Scientist: The target is the mammalian E3 SUMO-protein ligase NSE2, possibly just one domain: MIVTQSQTNFICPITQLEMKKPVKNKVCGHTYEEEAIVRMIESKHRRRKKACCPKIGCSHTDVKMSDLVQDEALRRAIESHNKKRNRHSE

The starting nanobody is: QVQLQESGGGLVQAGGSLRLSCAASGNIDSNSATGWYRQAPGKEREFVAGISSRGRTNYADSVKGRFTISRDNAKNTVYLQMNSLKPEDTAVYYCAVQEFGGSVREEAVDYWGQGTQVTVSS

Co-folded model of the target and the binder:
Amino acid sequence: MIVTQSQTNFICPITQLEMKKPVKNKVCGHTYEEEAIVRMIESKHRRRKKACCPKIGCSHTDVKMSDLVQDEALRRAIESHNKKRNRHSE
Amino acid sequence: QVQLQESGGGLVQAGGSLRLSCAASGNIDSNSATGWYRQAPGKEREFVAGISSRGRTNYADSVKGRFTISRDNAKNTVYLQMNSLKPEDTAVYYCAVQEFGGSVREEAVDYWGQGTQVTVSS
Repeated sequence: MIVTQSQTNFICPITQLEMKKPVKNKVCGHTYEEEAIVRMIESKHRRRKKACCPKIGCSHTDVKMSDLVQDEALRRAIESHNKKRNRHSE
Repeated sequence: QVQLQESGGGLVQAGGSLRLSCAASGNIDSNSATGWYRQAPGKEREFVAGISSRGRTNYADSVKGRFTISRDNAKNTVYLQMNSLKPEDTAVYYCAVQEFGGSVREEAVDYWGQGTQVTVSS
């Protein structure tokens, strides 16, 4: 299966920047920058609130640390894309 | 802690314009989205417009082409320019902030303003 190289696919819905350490939510299937989603969960829990999935259109309202897994395939796809882009910009 | 202060509401004739402002105070996470919701009497509160931390905008279909959301970072203020107003736009308009998101979803809003009344007479 070919991974789509859309910039939206590589962009964290929290930071709006290309991810470096993507993690996947096992419940809704969406991905985030690890530091950003961890900080969000911690901040919301400090305020005794649930952390809603930040992806536009997602109905999942209780993102938990235990539901996050490393998305190694996406990380490699992003790194590969960056290597091709860097070569062309030279 | 974030506090939101809306202003700019009022009474206007159909076809007219108003500009709403939402001034934020306190520490807002740099990854916050700000938006506007409205609630007419007897109706559920509905999304109107939103602007992400990076400036991406989105609008309810009922206001596209007539309303424009914008941000002035120097003043920590988000604006809603409302043109070609219709009686159907009559509602209380609420400013909303969602930290850690690219858009403002009602169930995920962290901070609400007090609301400002907009009345459009025919």

What does the site look like?

Colleague: The target's A36, R39, M40, S43, K44 and R47 are helical. Loops supply P13 through L17, along with K49, C52, C53, P54, I56 and C58. The site mixes hydrophobic and positively charged side chains, and the nanobody meets it mostly through CDR3. Numbering runs sequentially along each chain, without an antibody scheme. All structures and outcomes here are computed predictions, untested by experiment.

Scientist: What does the nanobody mutation G102→T do in CDR3?

Colleague: It improves predicted binding, and the variant becomes the parent sequence. Glycine only grazes the target's P54, whereas threonine rests against Q16. The nanobody's D110 and Y111 also engage the target's R47 more fully, though A108 and V109 lose contacts. Threonine probably adds surface and steadies the loop.

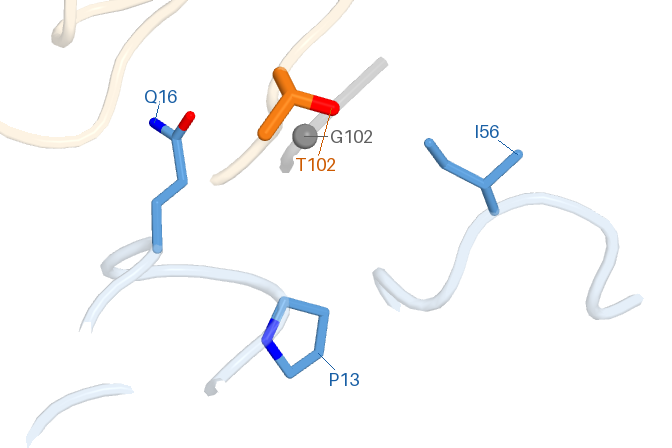
G102→T near the target's P13, Q16 and I56, with the old side chain gray, the new one orange and target residues blue. Throughout, dashed lines are the polar contacts of just the one model drawn; the text follows the consensus of the predictions, so the two can differ.

Scientist: And Y111→D, at the end of CDR3?

Colleague: That scores far below the parent. Tyrosine lies against the target's R47, but with aspartate the model cannot place the nanobody reliably. An opposite charge apparently does not replace the ring.

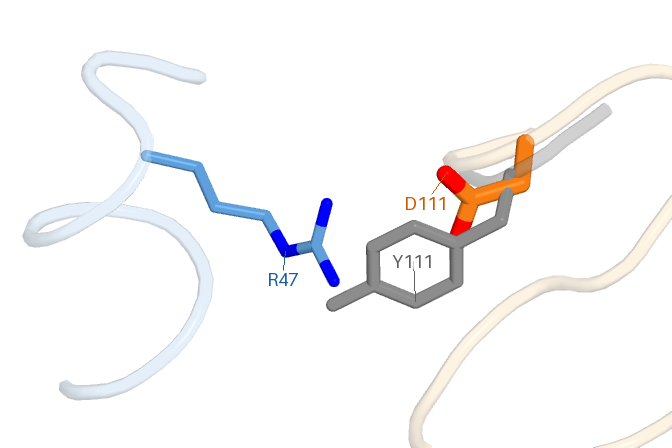
Y111→D beside the target's R47.

Scientist: What about Y111→H?

Colleague: Predicted binding is essentially unchanged, so tyrosine stays. Histidine only brushes the target's R47, while hydrogen bonds appear from the nanobody's S52 to Q16 and from its R105 to the C53 backbone. These may offset the lighter contact.

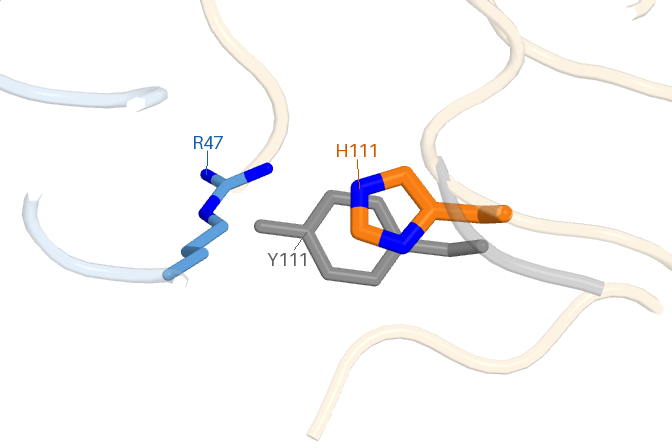
Y111→H beside the target's R47.

Scientist: And Y111→G?

Colleague: It underperforms badly in silico. No side chain remains to meet the target's R47, and the pose becomes uncertain. The position seems to prefer a ring, perhaps partly to support the loop.

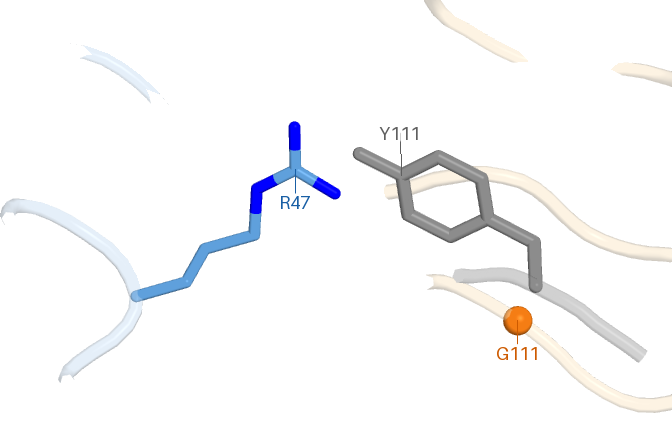
Y111→G beside the target's R47.

Scientist: Suppose R54→E in CDR2 comes with E99→Y and Y111→S in CDR3?

Colleague: The calculation strongly disfavors that variant and finds no dependable pose. In the parent, R54 leans on the target's Q16 and L17, E99 forms a salt bridge with R47, and Y111 lies against that same arginine. All are replaced together, so no single mutation can be blamed.

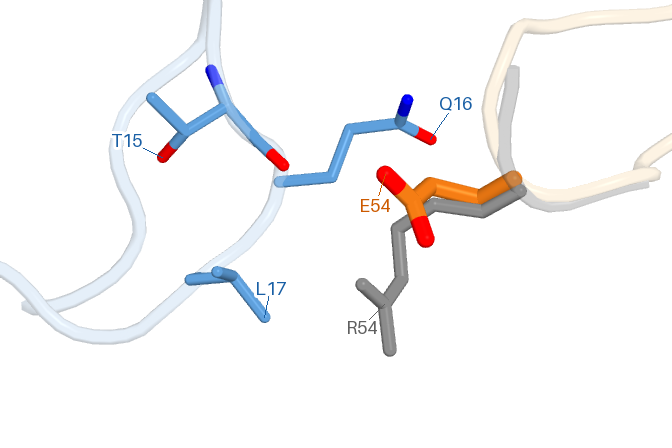
R54→E near the target's T15, Q16 and L17, with the variant overlaid on the parent's pose.

Scientist: How does F100→M fare in CDR3?

Colleague: It is a much poorer predicted binder. Phenylalanine nestles between the target's loop residue I14 and helix residues R39, M40 and S43. Methionine yields no trustworthy placement, perhaps because a flexible chain cannot fill that space as a flat ring does.

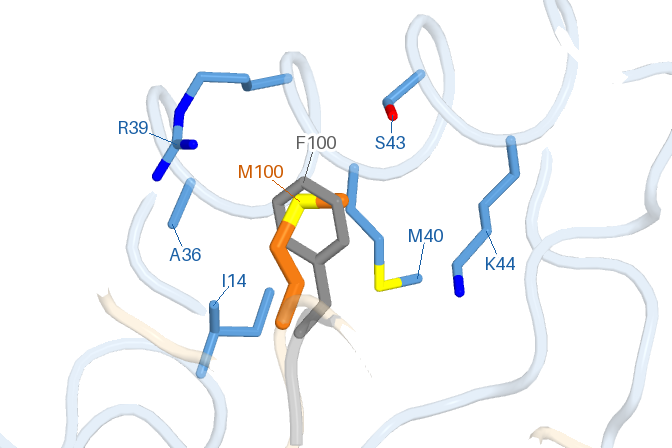
F100→M among the target's I14, A36, R39, M40, S43 and K44.

Scientist: And F100→L?

Colleague: Predicted binding is sharply reduced here too, with the pose unresolved. Leucine is hydrophobic, but shorter and branched. That suggests the space between the target's I14 and M40 selects for shape as well.

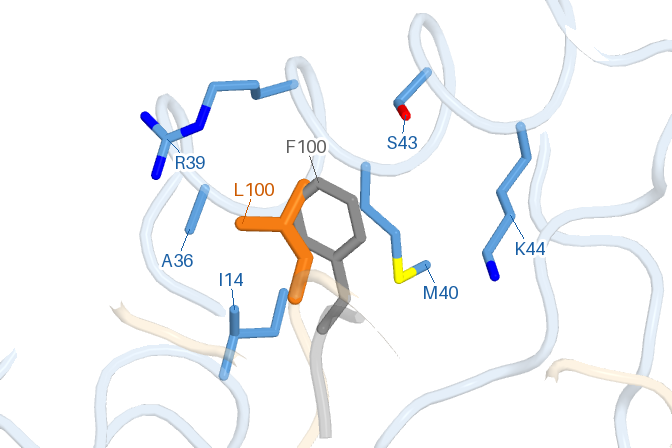
F100→L among the target's I14, A36, R39, M40, S43 and K44.

Scientist: What happens with D110→F in CDR3?

Colleague: The variant falls far below the parent in silico. Aspartate forms salt bridges with the target's K44, R47 and K49, and there is also a backbone hydrogen bond with R47. Phenylalanine cannot balance those charges, which likely explains why no convincing complex emerges.

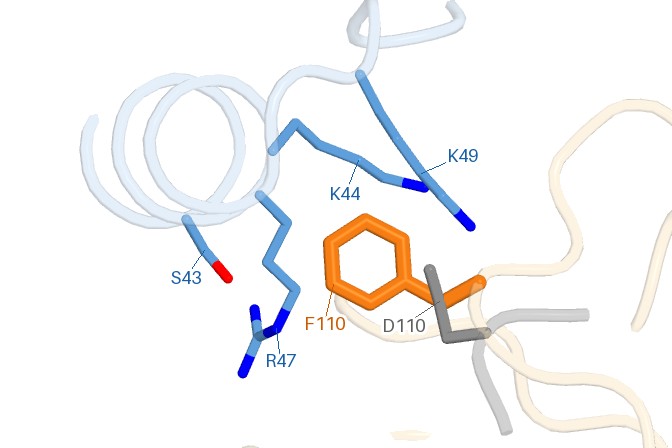
D110→F near the target's S43, K44, R47 and K49.

Scientist: What about S103→H, also in CDR3?

Colleague: It outperforms the parent in silico and takes its place. Serine has no lasting contact, while histidine reaches the target's I56, plausibly covering exposed hydrophobic surface. The nanobody's R105 also gains a hydrogen bond to the target's C53 backbone, and V109 regains a backbone hydrogen bond with K49.

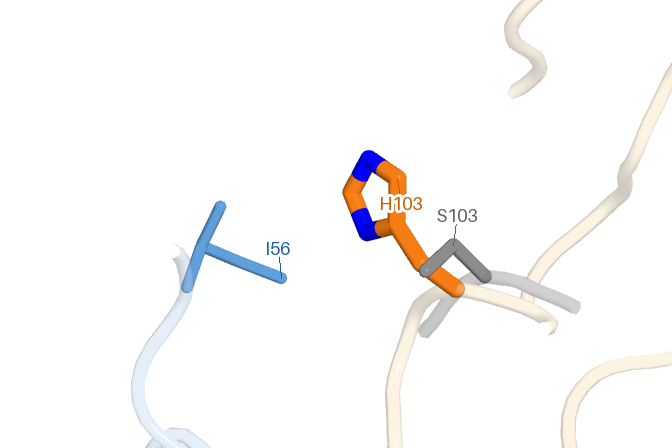
S103→H beside the target's I56.

Scientist: And V109→W, further along that loop?

Colleague: The calculation disfavors it heavily, and the pose is uncertain. Valine bonds to the target's K49 through its backbone, which tryptophan could also do, so the contacts alone don't explain this. The bulky ring may disturb the loop's shape.

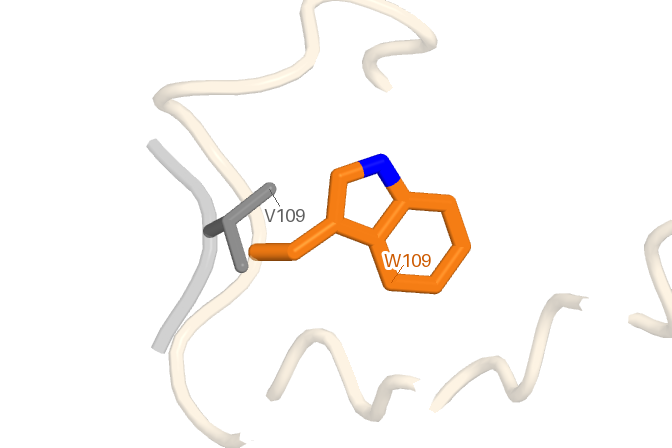
V109→W, with no target residue near enough to draw.

Scientist: What does D110→E do?

Colleague: It scores below the parent. Glutamate keeps the salt bridges to the target's K44, R47 and K49, but loses the packing and backbone hydrogen bond with R47. The nanobody's V109 also loses its bond to K49. The extra methylene probably nudges the backbone away, so length matters alongside charge.

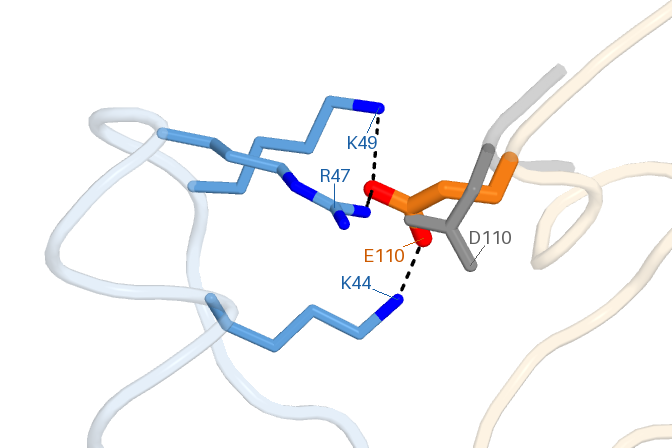
D110→E near the target's K44, R47 and K49.

Scientist: How about D29→Q in CDR1, S53→Y in CDR2 and F100→E together?

Colleague: Predicted binding is greatly reduced, with no reliable placement. In the parent, D29 forms a salt bridge with the target's R39, and S53 hydrogen-bonds to Q16. Putting a charge where F100 meets the target's I14 and M40 could be enough, given the other results there, but this variant cannot separate the effects.

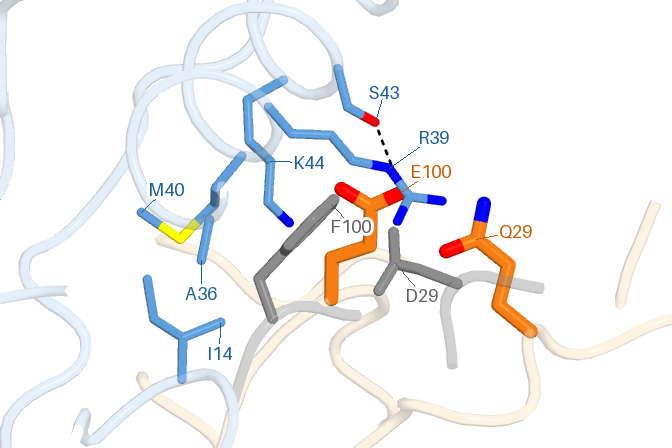
F100→E and D29→Q, with the target's I14, A36, R39, M40, S43 and K44.

Scientist: And S30→P in CDR1?

Colleague: It scores about level with the parent and is not kept. Neither serine nor proline touches the target consistently, and the loop appears to tolerate the stiffer residue.

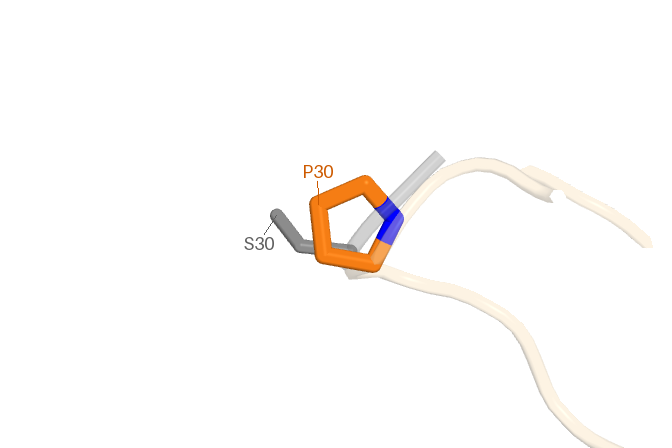
S30→P, with no target residue near enough to draw.

Scientist: What if S53→R, F100→W and V109→T are combined?

Colleague: That makes a far poorer predicted binder, without a settled pose. The mutations replace residues that meet the target's Q16, its I14 and helix face, and its K49, respectively. Tryptophan may be too large at position 100, but it is not tested alone.

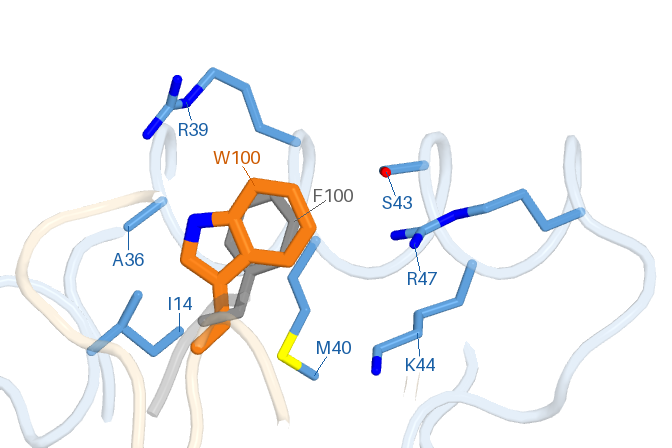
F100→W among the target's I14, A36, R39, M40, S43, K44 and R47.

Scientist: And S30→P with Q98→E and G101→V in CDR3?

Colleague: The calculation favors this variant, and all three mutations enter the parent sequence. None of the old residues has a persistent contact. Now V101 sits against the target's P54, a natural hydrophobic partner, and E98 just reaches the positive K44. The nanobody's E99 gains a backbone hydrogen bond with K44, while its N31 loses contact with T15. P30 still makes no stable contact and is neutral alone, so the gain probably comes from the CDR3 pair, in unknown shares.

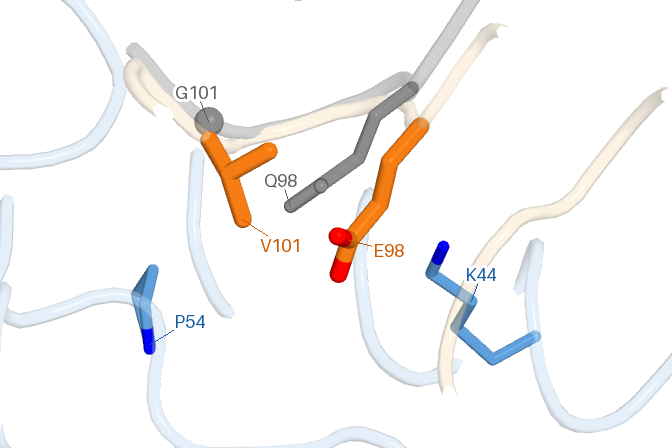
G101→V and Q98→E near the target's P54 and K44.

Scientist: What does N31→F do in CDR1?

Colleague: It underperforms the parent in silico. Asparagine rests on the target's I14, and phenylalanine touches T15 and R39 as well. The contacts don't explain the drop, but they show that touching more of the target need not help.

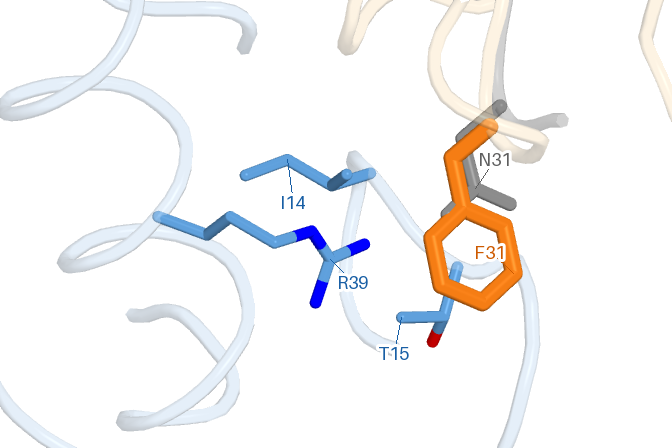
N31→F near the target's I14, T15 and R39.

Scientist: And R105→F in CDR3?

Colleague: Predicted binding is much reduced, and the placement becomes doubtful. Arginine hydrogen-bonds to the target's C53 backbone. A phenylalanine side chain cannot donate that bond, which may release this part of the loop.

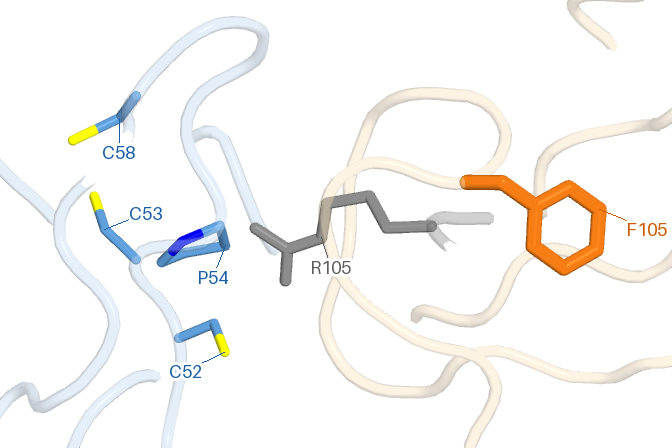
R105→F near the target's C52, C53, P54 and C58, with the variant overlaid on the parent's pose.

Scientist: Which design comes out best overall?

Colleague: The one carrying S30→P, Q98→E, G101→V, G102→T and S103→H. It scores far above the starting nanobody, with a confidently modelled interface: QVQLQESGGGLVQAGGSLRLSCAASGNIDPNSATGWYRQAPGKEREFVAGISSRGRTNYADSVKGRFTISRDNAKNTVYLQMNSLKPEDTAVYYCAVEEFVTHVREEAVDYWGQGTQVTVSS

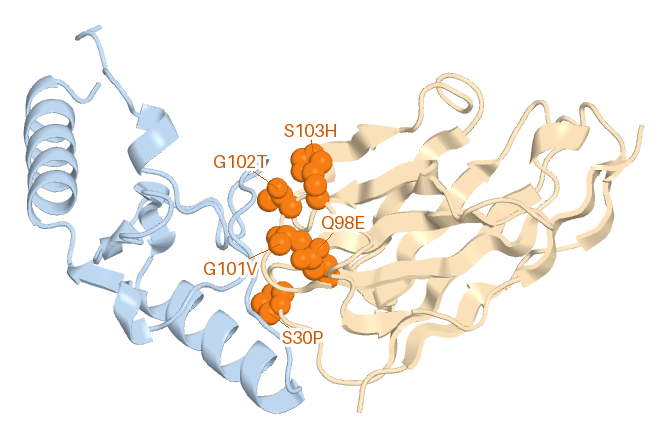
The final complex, with the target pale blue, the nanobody pale orange and side chains that differ from the start as orange spheres.

Scientist: So what does this target want from a binder?

Colleague: The predictions favor phenylalanine at nanobody position 100, between the target's I14 and its helix, and aspartate at 110, facing K44, R47 and K49. E99 adds a salt bridge with R47, and R105 and V109 hydrogen-bond to the target's C53 and K49. Outside CDR3, D29 pairs with the target's R39, N31 meets I14 and R54 meets Q16.

The gains come with modestly larger side chains at CDR3 positions that start with little contact: V101 on the target's P54, T102 on Q16 and H103 on I56. Position 111 does best with tyrosine or histidine, although the final model shows no firm contact there.

The calculations argue against aliphatic replacements for F100, lengthening or neutralizing D110, aspartate or glycine at 111, and bulky aromatics at 31, 105 or 109.